A lone glutamate is the only acidic residue in a site otherwise made of basic, aromatic and other uncharged side chains. The site belongs to the target, a transposase IS200-like domain-containing protein from Bacteroidota, and the binder is a 122-residue nanobody. All structures and changes in binding described here are computed predictions, not measurements.

Target sequence: MSEKYKVRDQDGNYFITLTVIQWIDLFTRDRYIHIFEDSLNYCIKEKGLVVYAYVIMPSHIHMIVGTKNKPINDIIRDLKKYTSKSFIEAIKEPGESRTEWLLSTLSFFAKKSKRHTHYKVWKDGFHPKIMDRNRKIEATFNYIHYNPVAAGYVRNEHEWIHSSASAYIDGGQCPVEITKWFE

Starting nanobody: EVQLVESGGGLVQPGGSLTLSCAASGSTFDDYTMAWYRQAPGKKRELVAGILVYDIPFYMDSVKGRFTISRDNAKNSVYLQMNSLRAEDTAVYYCAAARDPKRLFRDAPDYWGQGTLVTVSS

Numbering is sequential along each chain and follows no antibody scheme. The binder's CDR2 meets target residues including F15, K129, K136 and Y143, while its CDR3 reaches Y146, A150 and the glutamate, E157. Each mutation is made on the best design so far, called the baseline.

## Trial 1: Y54R

The Y54R variant should bind the target less tightly than the baseline. In CDR2, Y54 hydrogen-bonds to target R133 and rests against both R133 and K136. The arginine cannot be placed reliably, but repulsion from these basic neighbours is a plausible cause. Tyrosine stays.

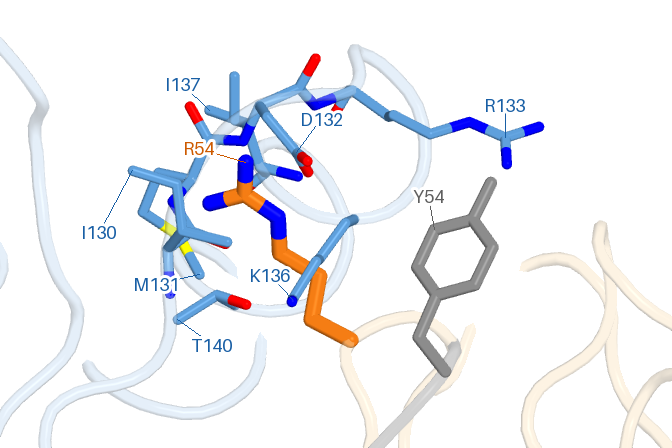
Y54R laid onto the baseline pose, with the old side chain gray, the new one orange and target residues, including R133 and K136, blue. Only one of the repeated predictions is pictured each time, with dashes for its possible hydrogen bonds; only those that persist from model to model count as bonds in the text.

## Trial 2: Y54L

With Y54L, predicted binding is essentially unaffected. Leucine trades the tyrosine's contacts for one with target M131. Elsewhere, binder D100 gains a hydrogen bond to target N142, and binder D55 loses its salt bridge to target K136. Gains and losses may cancel, and the baseline stands.

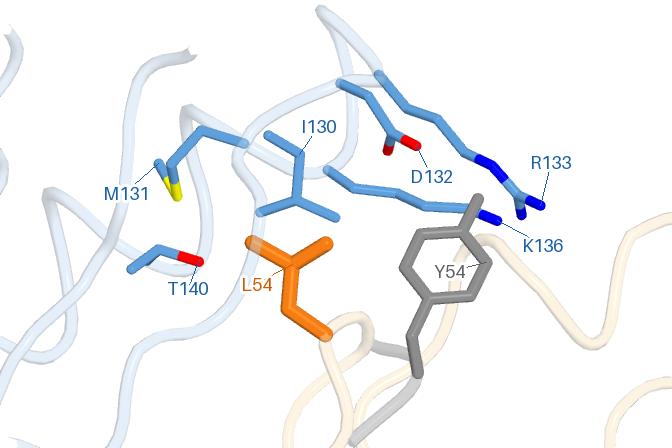
Y54L near target M131, R133 and K136.

## Trial 3: F105M

For the F105M variant, the interface is predicted to be weaker. F105, in CDR3, lies against target Y146 and A150. Methionine yields no dependable structure, though a flexible chain probably covers this helical surface less well than a flat ring. Phenylalanine is retained.

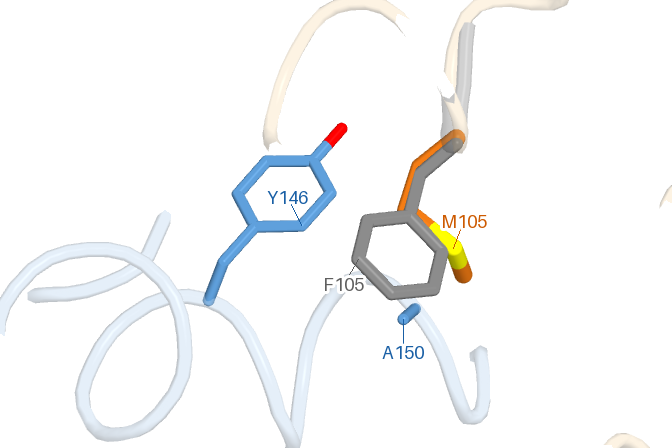
F105M laid onto the baseline pose beside target Y146 and A150.

## Trial 4: K102H

Were the binder to take on K102H, the expected result would be weaker binding. K102, in CDR3, runs along target N142 and Y146 and forms a salt bridge with E157. Histidine's placement is uncertain, but being shorter and mostly neutral, it is unlikely to reproduce that pairing. The mutation is dropped.

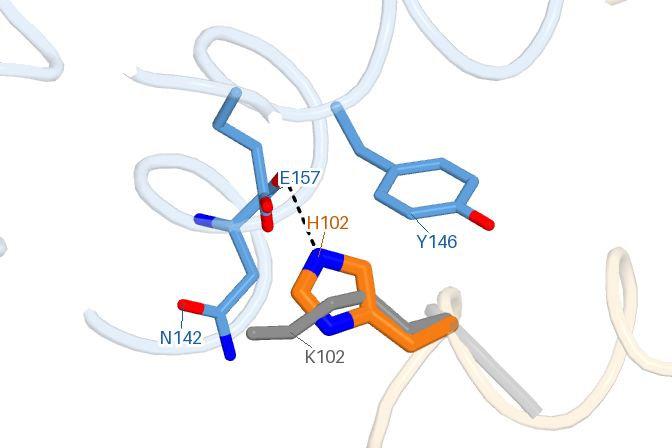
K102H with target N142, Y146 and E157.

## Trial 5: K102Y

The modelled grip of the K102Y variant on the target loosens, so it too is set aside. Tyrosine could in principle stack on target Y146, but no trustworthy pose emerges. Taken with histidine, it suggests that a ring cannot replace a positive charge reaching target E157.

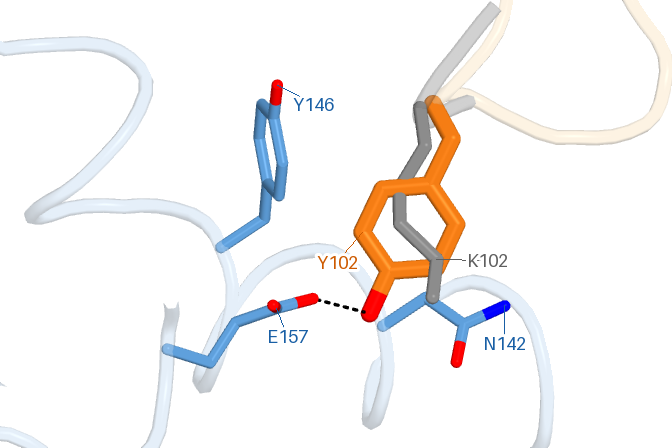
K102Y with target N142, Y146 and E157.

## Trial 6: F58R

The F58R variant should hold the target less tightly than the baseline. F58, in CDR2, sits against target Y143. Arginine's contacts are unresolved, but the loss of a ring-to-ring contact and the cost of desolvating a charge could both contribute. The baseline is unchanged.

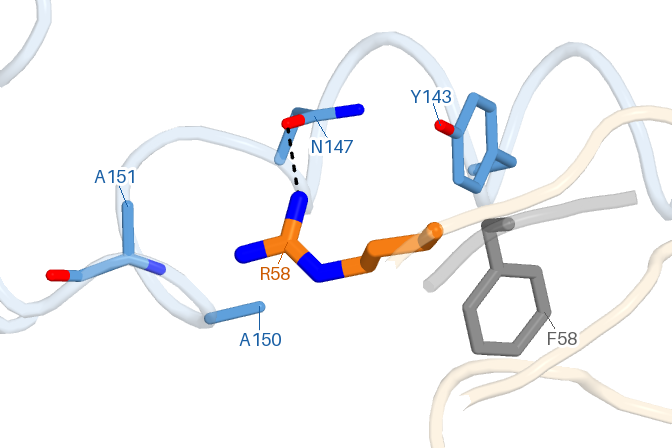
F58R near target Y143, N147 and A150.

## Trial 7: D55G

With D55G, predicted binding suffers. D55, in CDR2, touches target K129 and forms a salt bridge with K136. Glycine has no side chain to offer either lysine and may also make the loop more mobile; without a firm structure, these effects cannot be separated. Aspartate stays.

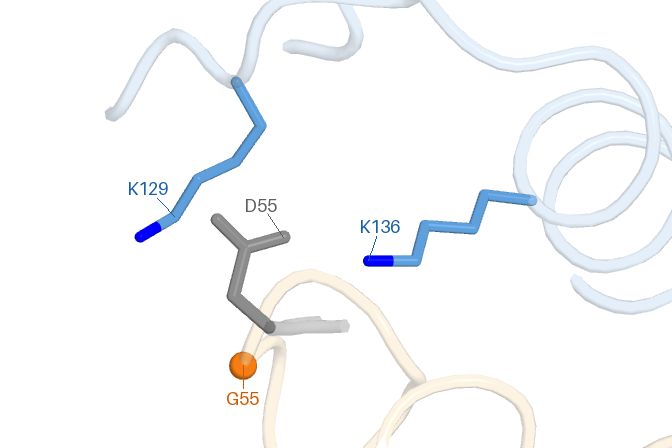
D55G beside target K129 and K136.

## Trial 8: D55W

For the D55W variant, the computed interface is weaker, and the mutation is discarded. Tryptophan finds no well-defined position where aspartate meets target K129 and K136. Since removing and enlarging the side chain both cost something, a small acidic residue appears to suit this basic patch.

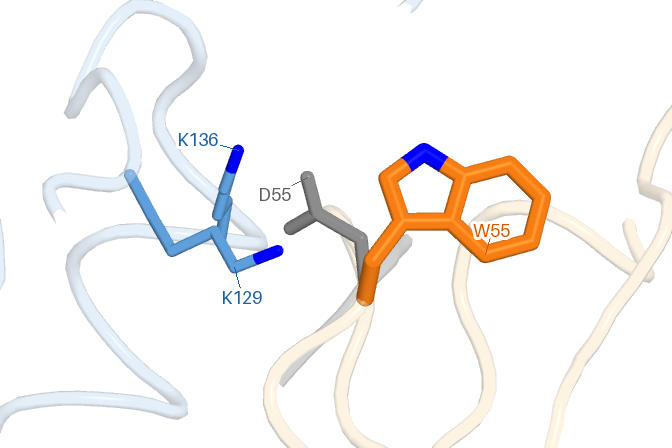
D55W laid onto the baseline pose beside target K129 and K136.

## Trial 9: F105S

Were the binder to carry F105S, the predicted result would be a loss of affinity. The variant's geometry is uncertain, but small, polar serine can hardly cover target Y146 and A150 as phenylalanine does. Hydrophobic methionine also falls short, so the ring itself probably matters, and F105 is kept.

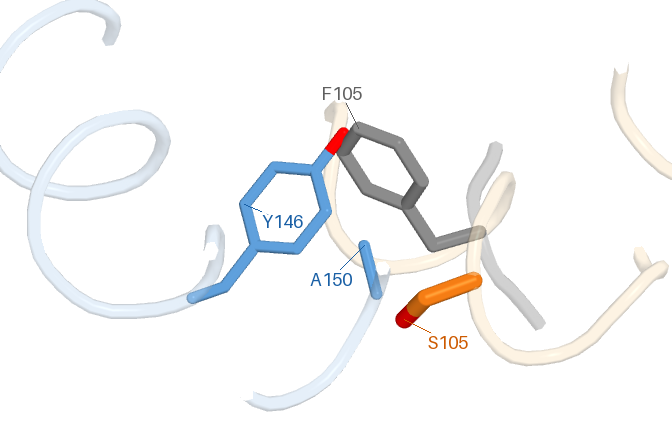
F105S beside target Y146 and A150.

## Trial 10: V53P

The predicted grip of the V53P variant tightens greatly. Proline, in CDR2, meets the same helical target residues as valine, R135, K136 and A139, while neighbouring binder L52 gains a contact with target T140.

So small a change in contacts hardly explains so large an effect. Proline restricts backbone rotation and may hold the loop in a shape that fits the helix. V53P enters the baseline.

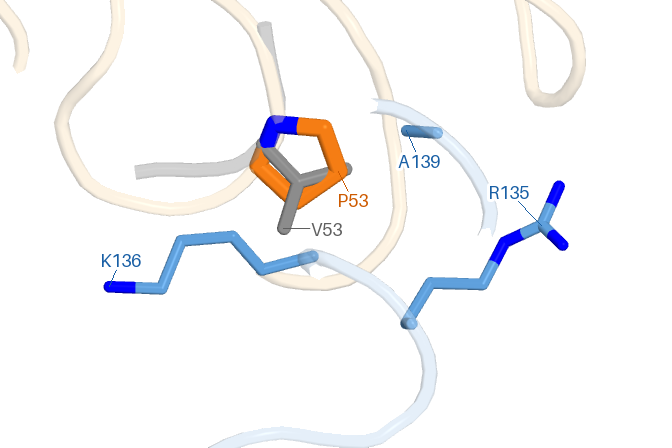
V53P against target R135, K136 and A139.

## Trial 11: I56E

The I56E variant should bind less tightly than the new baseline. I56, in CDR2, nestles among target F15, K129 and T140. Glutamate keeps F15 and forms a salt bridge with K129, but gives up T140.

Binder L52, P53 and Y54 also lose their packing against target T140, A139 and R133, respectively, although Y54 gains target M131 and binder P101 gains target Y143. The new charge pair apparently cannot repay the disturbed packing, so isoleucine stays.

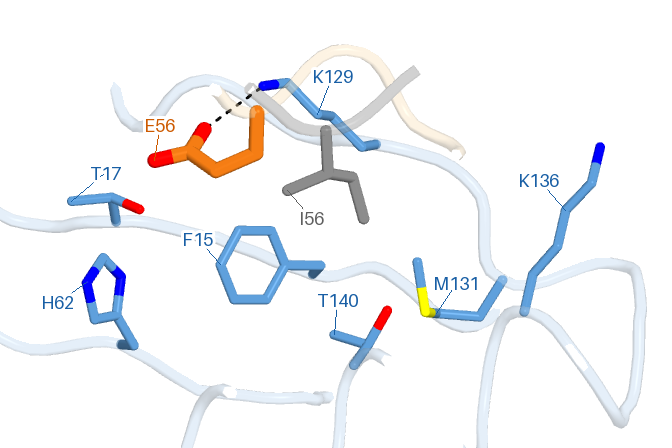
I56E among target F15, K129 and T140.

## Trial 12: F58W

With F58W, computed binding is about the same. Tryptophan preserves the aromatic contact with target Y143. Binder D31 gains a salt bridge to target R135 as binder D55 loses its own to K136, and binder Y54 shifts from target R133 to M131 and I137. The larger ring seems tolerated, but is not carried forward.

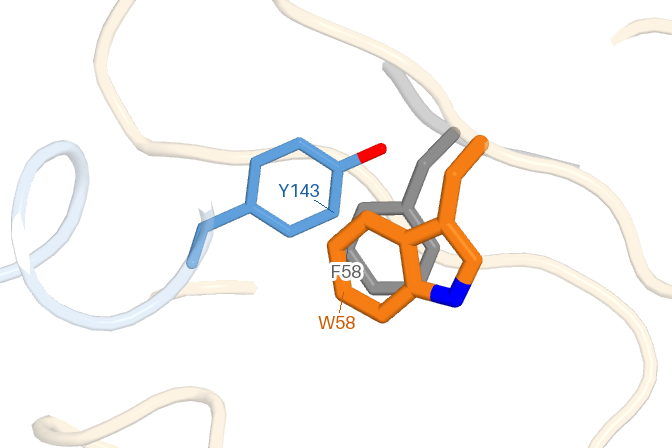
F58W beside target Y143.

## Trial 13: L52W

For the L52W variant, the interface is expected to be far weaker. L52, in CDR2, fits against target T140 and Y143. No reliable arrangement is found for tryptophan, whose bulk may push the loop away from the helix. Leucine is retained.

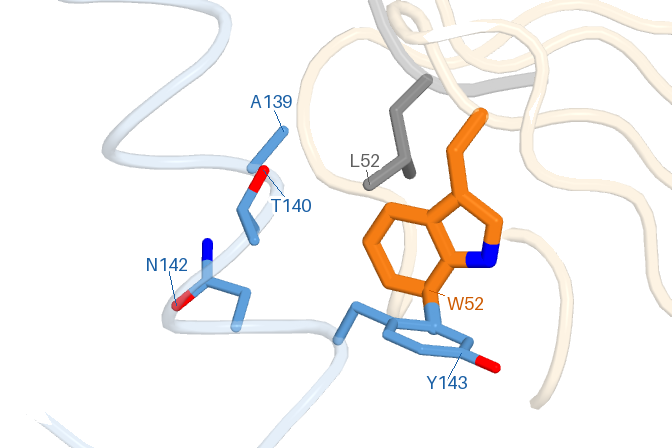
L52W near target A139, T140 and Y143.

## Trial 14: K102R

Were the binder to take on K102R, the result should be an improvement in binding. Arginine keeps lysine's contacts with target N142 and Y146 and the salt bridge to E157, so no new partner explains the gain. Its flat, positive guanidinium group may pair better with the carboxylate, supplying the charge that histidine and tyrosine largely lack. K102R joins V53P in the baseline.

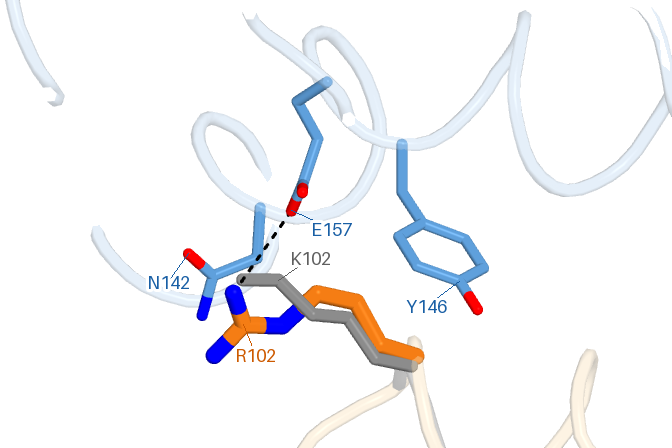
K102R with target N142, Y146 and E157.

## Trial 15: A108L

The modelled grip of the A108L variant neither tightens nor loosens appreciably. Neither alanine nor leucine at this CDR3 position makes lasting contact with the target, so the added hydrophobic surface presumably goes unused. The mutation is not kept.

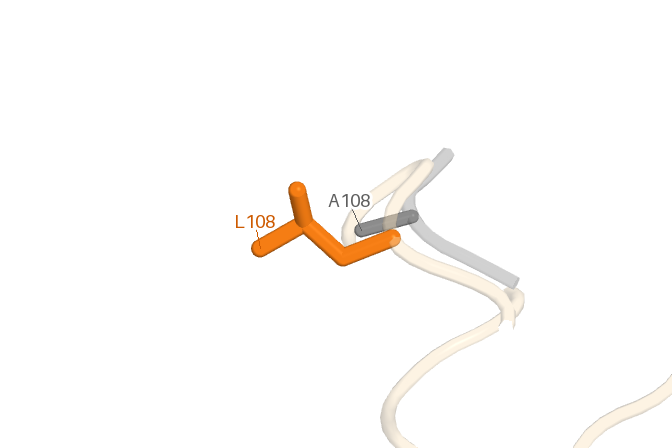
A108L, with no target residue close enough to be drawn.

## Trial 16: I56D

The I56D variant should bind far less tightly than the baseline. Isoleucine here touches target F15, K129, K136 and T140, whereas aspartate retains only F15. Binder L52 parts from target T140, binder Y54 leaves target R133, and binder D55 loses its salt bridge to target K136.

New contacts from binder Y54 to target K129 and M131, and from binder R99 to target R135, do not compensate. Aspartate probably pays the same price as glutamate for charge in a partly hydrophobic niche, without bridging to K129. Isoleucine stays.

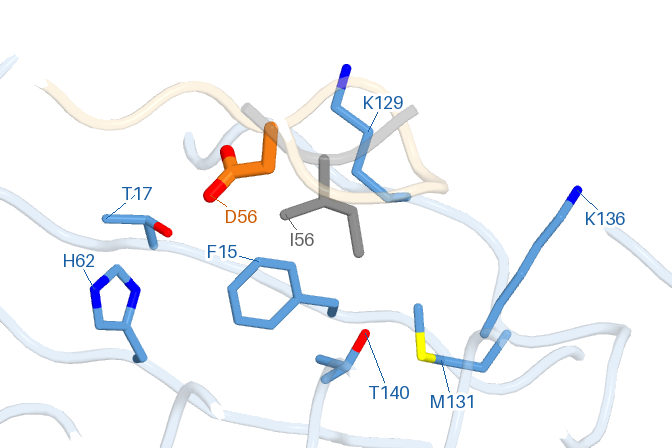
I56D among target F15, K129, K136 and T140.

## Trial 17: R99L

With R99L, predicted binding is much the same. R99, in CDR3, lies near the like charge of target R135. Leucine removes that apparent repulsion but makes no stable contact of its own. The close charges may cost little, perhaps because water screens them, and the baseline stands.

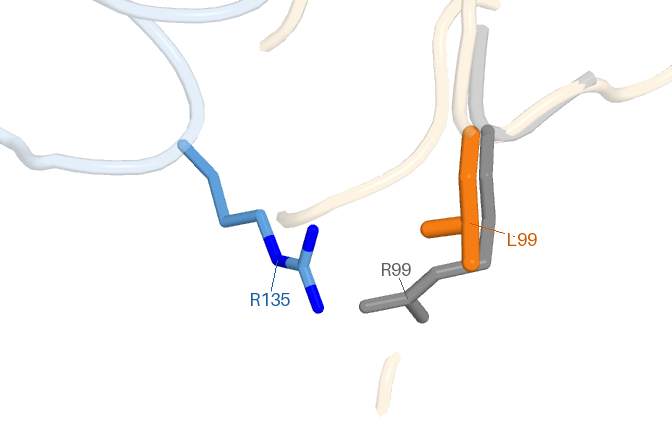
R99L near target R135.

## Trial 18: L52Y

For the L52Y variant, the computed interface is far weaker, and leucine is kept. In this baseline, L52 contacts target A139, T140 and Y143. Tyrosine, like tryptophan, cannot be positioned with confidence, but both results suggest a space too tight for a large aromatic side chain.

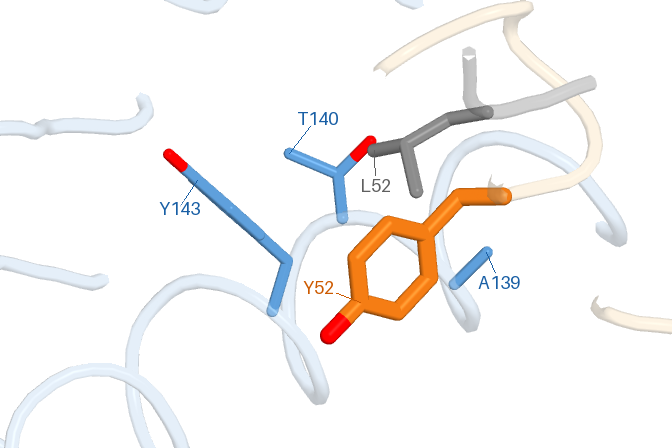
L52Y near target A139, T140 and Y143.

## The resulting design

The best design carries V53P and K102R and is predicted to bind far better than the starting nanobody, through a confidently modelled interface.

Final sequence: EVQLVESGGGLVQPGGSLTLSCAASGSTFDDYTMAWYRQAPGKKRELVAGILPYDIPFYMDSVKGRFTISRDNAKNSVYLQMNSLRAEDTAVYYCAAARDPRRLFRDAPDYWGQGTLVTVSS

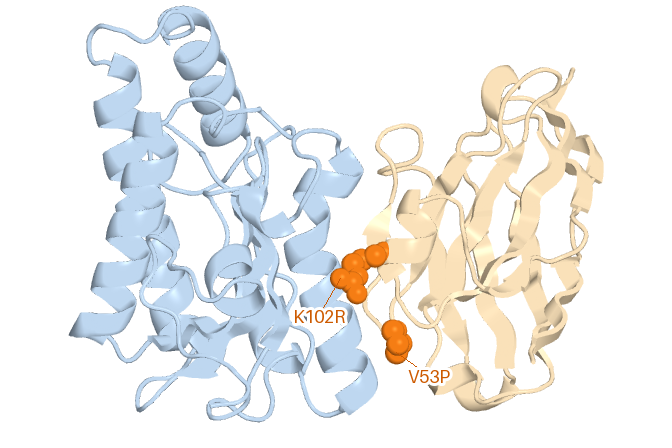
The final complex, with the target pale blue, the binder pale orange and the mutated side chains, P53 and R102, as orange spheres.

The predictions favor a binder that holds this target through CDR2 and CDR3. In CDR2, they favor leucine at 52 and proline at 53 against the target helix, hydrophobic isoleucine at 56 beside target F15, and an aromatic ring at 58 against target Y143. Aspartate is preferred at 55, although some variants lose its salt bridge at no net cost. In CDR3, they favor a long, positive side chain at 102, with arginine the best tried, to pair with target E157, and phenylalanine at 105 over target Y146 and A150.

Leucine at binder position 54, 99 or 108 makes little predicted difference. The changes to avoid are large rings at 52, arginine at 54 or 58, glycine or tryptophan at 55, acids at 56, rings in place of the charge at 102, and loss of the ring at 105.